A helical minibinder against a Flavobacterium acyl-CoA thioester hydrolase

The starting design is a 92-residue minibinder that lays its first and third helices against a largely hydrophobic, helical surface of its target, a YbgC/YbaW family acyl-CoA thioester hydrolase from Flavobacterium. All structures and binding outcomes described here are computed, not measured.

Target sequence: MHLFVYKCWLLLRSIFRPRLTDFSAIVTHTYWVTPFDLDEYFHMNNARYLNYMELGRFDLVIRSGFFRYAFKHKIMAPVVNTTIVYRRSLQLFQKFTVSNQLVYWDEHKLFVESVITRKGKLYCVALKELRMVQKGKATPLDTVMQGMGISLPELPFSSELIQDKQALIKQLLRHAEQKFEGRND

Starting binder sequence: GPDVSGFTREDALMIVEELIKFFYEYIPQSPRIRAKAQALLAKYKAKVAATDDSDPEGLYRTALEFRNDLIALAFEGMIEAAEAEARAGHHH

Here is the predicted structure of the unmutated complex.
Amino acid sequence: MHLFVYKCWLLLRSIFRPRLTDFSAIVTHTYWVTPFDLDEYFHMNNARYLNYMELGRFDLVIRSGFFRYAFKHKIMAPVVNTTIVYRRSLQLFQKFTVSNQLVYWDEHKLFVESVITRKGKLYCVALKELRMVQKGKATPLDTVMQGMGISLPELPFSSELIQDKQALIKQLLRHAEQKFEGRND
Amino acid sequence: GPDVSGFTREDALMIVEELIKFFYEYIPQSPRIRAKAQALLAKYKAKVAATDDSDPEGLYRTALEFRNDLIALAFEGMIEAAEAEARAGHHH
């Protein structure tokens, strides 16, 4: 419920904020842990880390100009995979910072790093891959960026880190397909 | 309040369409709640269509009103879902 309210407010606020000029910039937001965020152990529920990270990513998407362009051209940018690491647990009423940054891109895909910190310490980090979809069909990122008149800079993550993540995802999918679909191709 | 002087009918429609997507994503929906959400969507799309681009304050106000009505409906949907869960699980 409160996350729905946050997203509604964020949409109406972020549309009027200055457009980003540095696409490698770190976008930050600060929140407090609410009673609605807690699990049975009185720590922030693991899914809530992702929910708060999404709010900051949404601000980034709006302020980049992508949100308006995507709405006009019926483009979606779903998150197609997420790697997340939980290092420390947030507790009730603790103040935390959510940071989002574009960290890698190529012709087909875009990667966003999301980080949750408190008092200078890492609590949670996620790496999310986004793909562009238009009219139900995958659309190259380069095509979308050209249509927007945007040239993305070199970003901080190496292609080796991205390749390792994608190799793991491919093996996970293959294993799951073999287990449940009976296929080995 | 924000400076809405460049706010258009297309902007208002974009906001209305995205707000209803947020509702469907986050809020439990019985057939009754979904029907109410669809009625709100139709009402506010009609209000945006009836408001001229020469009235950016009116367009922005319409988007805010839709947001507020959706938030109220979201509370109703959450209460309904909690009541249904309590009936289904009162032996747990």

Helix 1 supplies most of the interface. Its Ile15, Leu19, Phe22, Phe23 and Tyr26 follow the target's N-terminal helix, while its Met14, Glu17 and Glu18 meet a neighboring patch formed by target Phe67 and Phe71. Salt bridges join binder Asp11 to target Arg68 and binder Glu25 to target Lys7. Helix 3 also runs along the target's N-terminal stretch, from Met1 to Phe16, and the binder's opening loop gathers around that same Phe16. Each variant makes one swap in the running best, which at first is the starting design.

The Phe22→Asp variant's predicted binding falls far short of the running best. In helix 1, Phe22 sits among target Phe4, Lys7, Cys8, Leu11 and Phe58, whereas the aspartate variant has no reliable pose. Burying a carboxylate among mostly nonpolar groups probably costs more than the nearby lysine could repay.

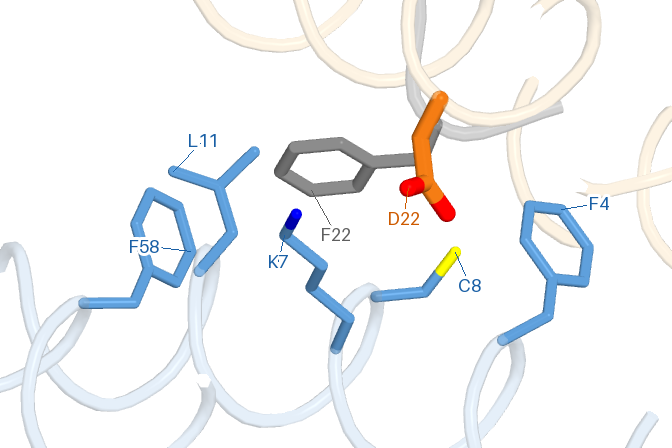
Phe22→Asp laid onto the earlier design's pose, with the old side chain gray, the new one orange, and target Phe4, Lys7, Cys8, Leu11 and Phe58 blue. Only one of the repeated predictions is pictured each time, with dashes for its possible hydrogen bonds; some don't hold up in repeat predictions, and the text doesn't count them.

With Met14→Phe, predicted affinity is diminished versus the running best. The methionine rests against target Phe67 and Phe71, and after the swap the binder's placement becomes uncertain. A flexible thioether chain can adapt to neighboring rings in ways that a rigid phenyl group may not.

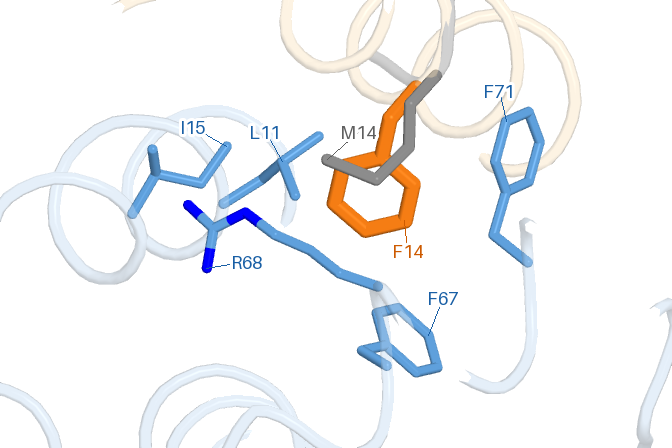
Met14→Phe beside target Leu11, Ile15, Phe67, Arg68 and Phe71.

Binding after Leu19→His is predicted to be far worse than that of the running best. Leu19 meets target Cys8 and Leu11 in the middle of the interface, and the histidine variant yields no dependable arrangement. The polar imidazole likely gives up water here without finding hydrogen-bond partners in return.

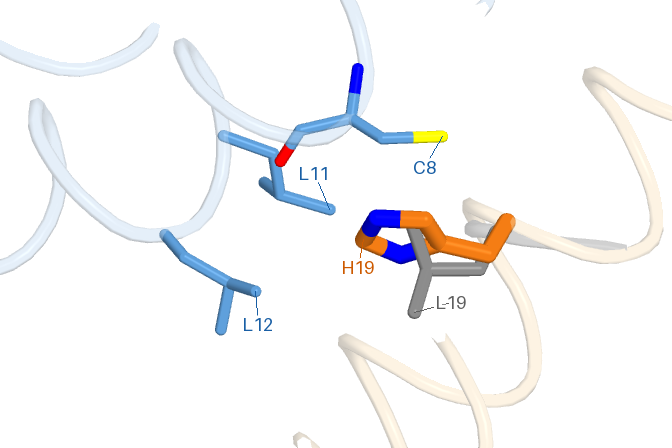
Leu19→His laid onto the earlier design's pose, with target Cys8, Leu11 and Leu12.

Ile27→Trp, in the loop after helix 1, is predicted to disfavor binding. The isoleucine leans on target Phe4, but the tryptophan variant cannot be placed with confidence. An indole may be too bulky for this corner, and the starting design remains the running best.

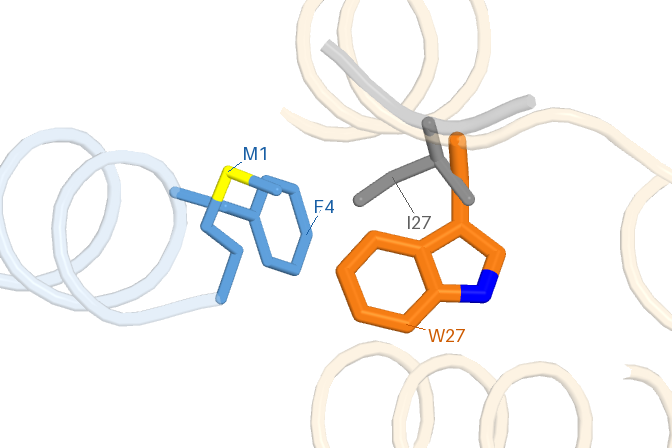
Ile27→Trp near target Met1 and Phe4.

If the binder undergoes Ile71→Phe, its complex with the target is expected to form more readily. From helix 3, the isoleucine reaches only target Val5, while the phenyl ring spans Phe4, Val5 and Cys8. Nearby, binder Leu64 picks up target Leu12, and binder Arg67 releases target Cys8 and Trp9. The larger side chain appears to cover nonpolar surface that isoleucine cannot reach. This variant becomes the running best.

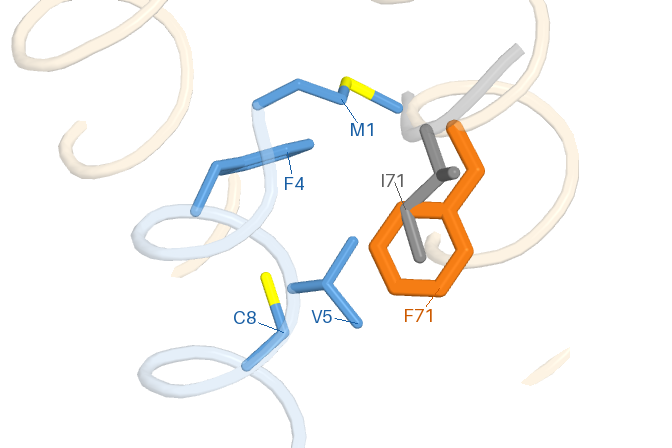
Ile71→Phe with target Met1, Phe4, Val5 and Cys8.

In modelled binding, the Glu17→Tyr variant underperforms the running best by a wide margin. Glu17 lies against the target's Phe71, so an aromatic replacement might seem a natural partner, yet no trustworthy pose results. Either added bulk or lost charge could be responsible, and the contacts do not distinguish them.

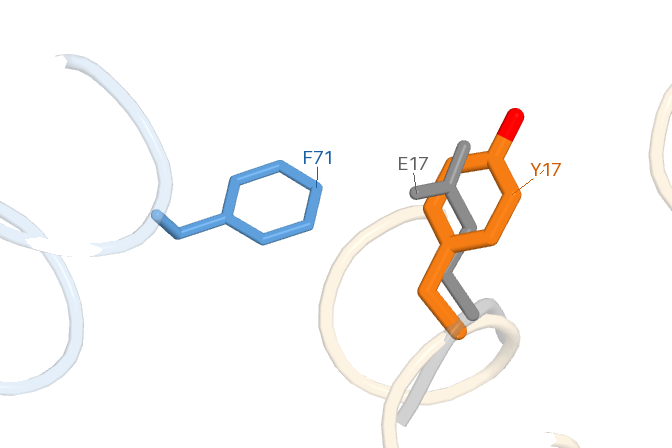
Glu17→Tyr laid onto the earlier design's pose, beside target Phe71.

With Phe75→Asp, predicted affinity improves over the running best. Both side chains merely graze target Met1 from helix 3, so direct contacts do not explain the gain. One possibility is that a large hydrophobic ring with little to cover is a liability at the rim. Asp75 is carried forward alongside binder Phe71.

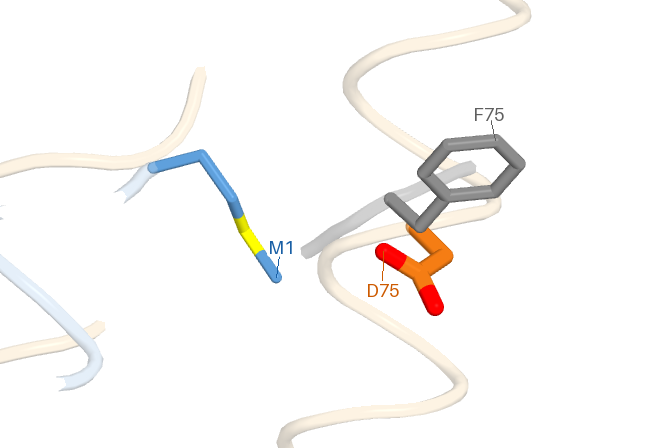
Phe75→Asp near target Met1.

Computed binding after Phe22→Ile is better than that of the running best. Isoleucine keeps the contacts with target Phe4, Lys7, Cys8 and Phe58 but gives up Leu11. Binder Glu18 now reaches target Leu11 and Phe58, and binder Leu13 reaches target Phe71, while binder Met14, Ile15 and Ile27 lose touch with target Ile15, Leu11 and Met1, respectively. Taken with the aspartate result, this suggests that the site needs a nonpolar group and that a compact one lets helix 1 settle more favorably. Ile22 joins the running best.

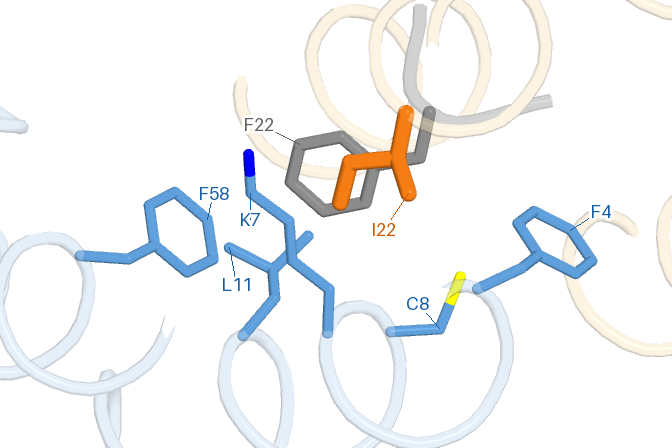
Phe22→Ile among target Phe4, Lys7, Cys8, Leu11 and Phe58.

Arg67→Val, on the binding face of helix 3, is predicted to disfavor binding. Valine touches target Leu12 as arginine does, but helix 1 changes its hold: binder Leu13 loses target Phe71, and binder Glu18 loses target Leu11 and Phe58, although binder Met14 regains target Ile15. A short, branched residue here may alter how the whole binder sits. Arg67 stays.

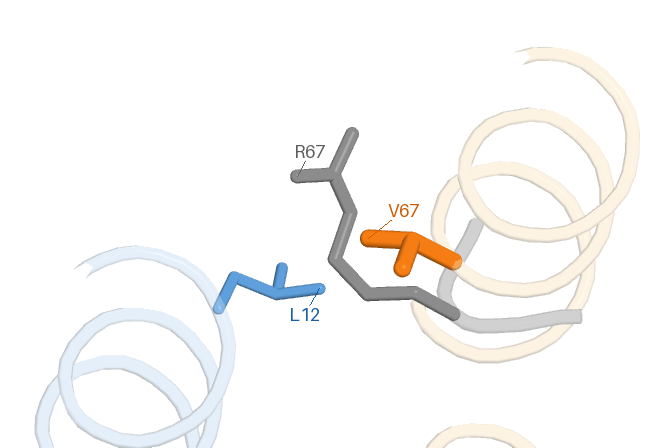
Arg67→Val beside target Leu12.

If the binder undergoes Ile15→Val, the complex is expected to form about as readily. The isoleucine presses against target Leu12 and Ile15, whereas valine only brushes these and Leu11. The extra carbon seems to contribute little, but removing it brings no clear gain, so the running best is unchanged.

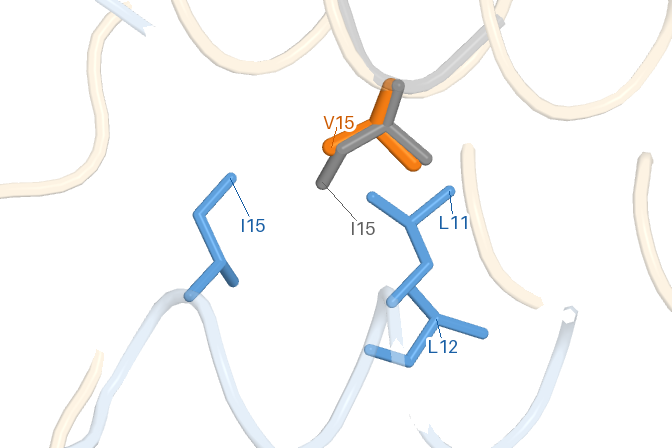
Binder Ile15→Val with target Leu11, Leu12 and Ile15.

The Met14→Trp variant's predicted binding greatly underperforms the running best. Tryptophan retains methionine's contacts with target Phe67, Arg68 and Phe71 and adds Leu11 and Ile15, while binder Glu18 loses target Phe58. Touching more of the target need not mean fitting it better. Since phenylalanine also fares worse here, the position probably calls for a slender, flexible chain.

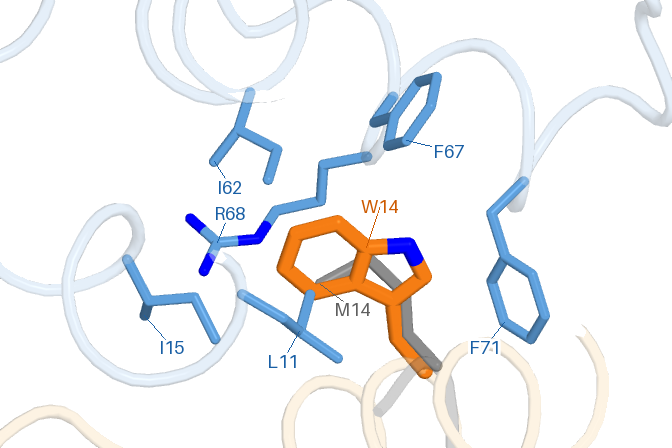
Met14→Trp among target Leu11, Ile15, Ile62, Phe67, Arg68 and Phe71.

With Asp75→Gly, predicted affinity is retained from the running best. Glycine, like aspartate, has only glancing contact with target Met1, and binder Ile15 slips off target Ile15 at no evident cost. The earlier gain at position 75 therefore seems to come from removing phenylalanine more than from adding a charge. Asp75 is kept.

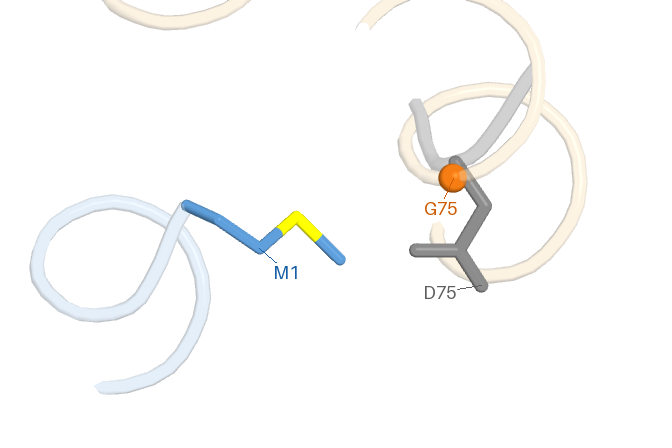
Asp75→Gly near target Met1.

Binding after Phe23→Ile is modelled as far worse than that of the running best. Either residue contacts target Phe4, but with isoleucine, binder Leu13 parts from target Phe71 and binder Glu18 from target Leu11 and Phe58. The ring may brace helix 1 in a productive orientation. The same swap that helps at position 22 is thus costly one residue along.

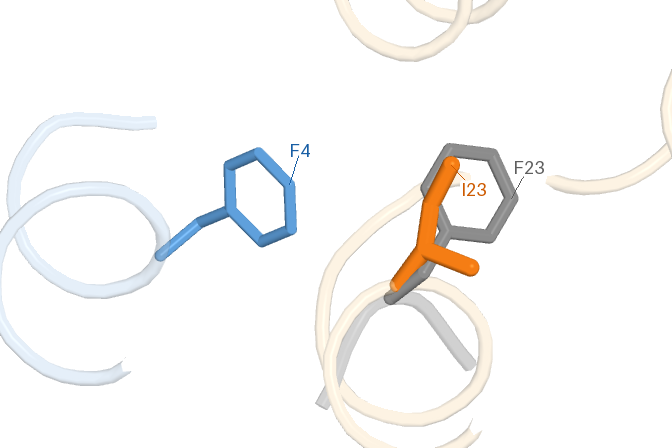
Phe23→Ile beside target Phe4.

Phe66→Leu within helix 3 has a neutral influence on predicted binding. Neither side chain makes lasting contact with the target, which plausibly accounts for the tolerance. Binder Ile22 gains a contact with target Leu11 without clear benefit, and the swap is not carried forward.

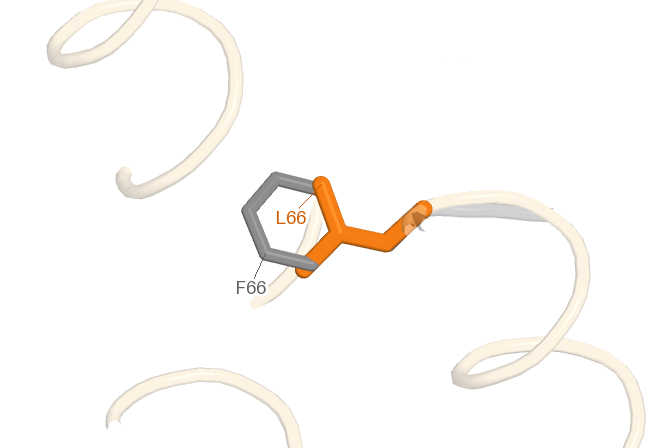
Phe66→Leu, with no target residue close enough to draw.

If the binder undergoes Arg34→Glu, the complex is predicted to form about as readily as before. The position lies in helix 2, where neither residue steadily engages the target, so even a reversal of charge appears to matter little. The running best keeps its arginine.

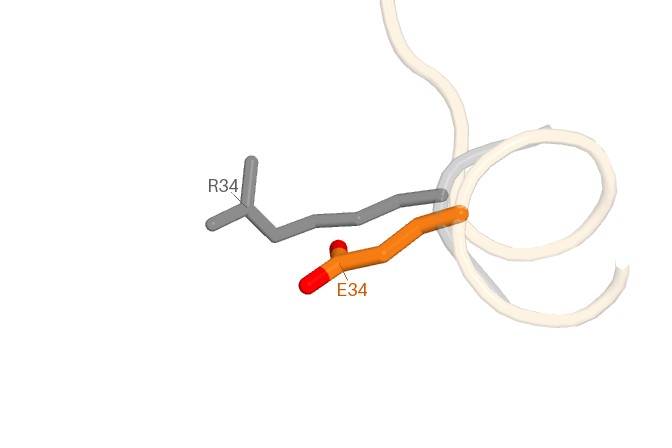
Arg34→Glu, with no target residue near enough to show.

The Arg67→Tyr variant's computed binding parallels the running best. Tyrosine keeps arginine's contact with target Leu12 and extends to Phe4 and Cys8, but binder Phe71 gives up those same residues and moves onto target Met1. Binder Tyr60 gains a hydrogen bond to the backbone of target Leu12, binder Met14 regains target Ile15, and binder Ile15 loses target Leu12. Gains and losses seem to cancel, and Arg67 stays. Compared with valine, both arginine and tyrosine may simply offer enough reach.

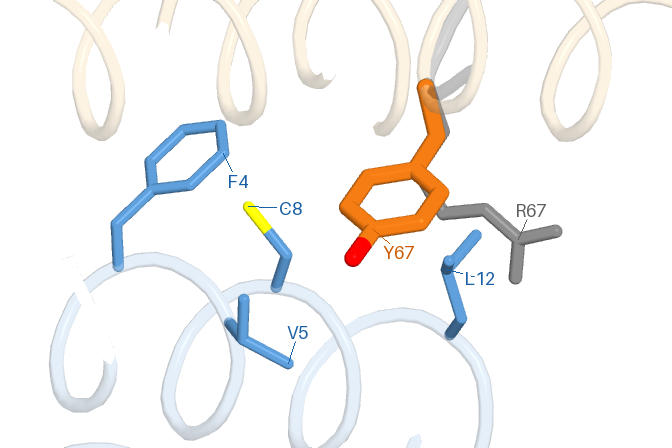
Arg67→Tyr with target Phe4, Val5, Cys8 and Leu12.

With Tyr26→Phe, predicted affinity remains about that of the running best. At the end of helix 1, both rings lie against target Leu3, Phe4 and Lys7, which suggests that the hydroxyl is dispensable. Tyr26 is retained.

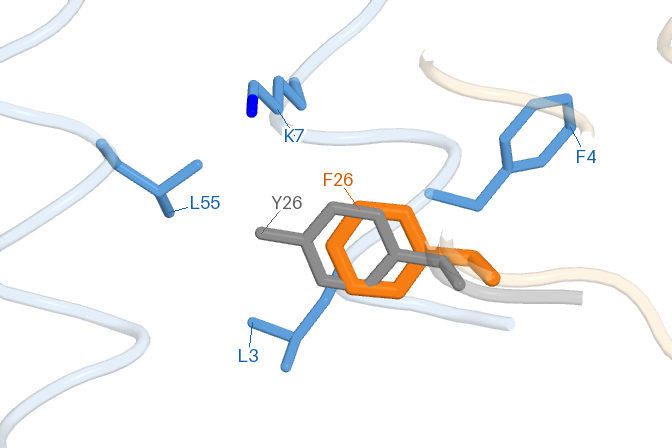
Tyr26→Phe beside target Leu3, Phe4, Lys7 and Leu55.

The best design overall combines Phe22→Ile, Ile71→Phe and Phe75→Asp. Its predicted binding is far better than that of the starting design, and its interface is modelled with confidence.

Final binder sequence: GPDVSGFTREDALMIVEELIKIFYEYIPQSPRIRAKAQALLAKYKAKVAATDDSDPEGLYRTALEFRNDLFALADEGMIEAAEAEARAGHHH

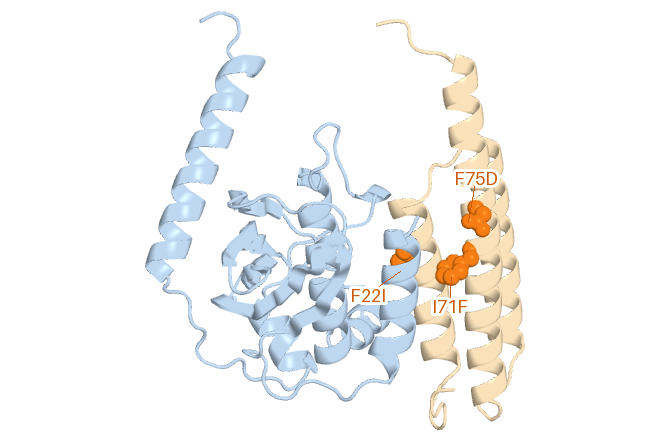
The whole final complex, with the target pale blue, the binder pale orange, and the side chains that differ from the start as orange spheres.

The predictions favor a binder that covers the target's nonpolar stripe of Phe4, Cys8, Leu11 and Leu12 with side chains of well-matched size. On helix 1, that means leucine at 19, a compact hydrophobic residue such as isoleucine at 22, and phenylalanine at 23, with either tyrosine or phenylalanine at 26 and either isoleucine or valine at 15. Against the target's Phe67 and Phe71 patch, the binder's flexible Met14 and Glu17 are preferred to the aromatic replacements tried. The salt bridges from binder Asp11 and Glu25 persist, though no variant tests them. On helix 3, the predictions favor phenylalanine at 71, a long side chain such as arginine or tyrosine at 67, and a small residue such as aspartate or glycine at 75.

They disfavor aspartate at binder position 22 and histidine at 19, both polar groups in the hydrophobic center, as well as added bulk at 14, 17 or 27, short branched residues at 23 or 67, and a phenyl ring at 75. Across the series, predicted binding appears to depend more on how the two helices sit together on the target than on how much of it any one side chain touches.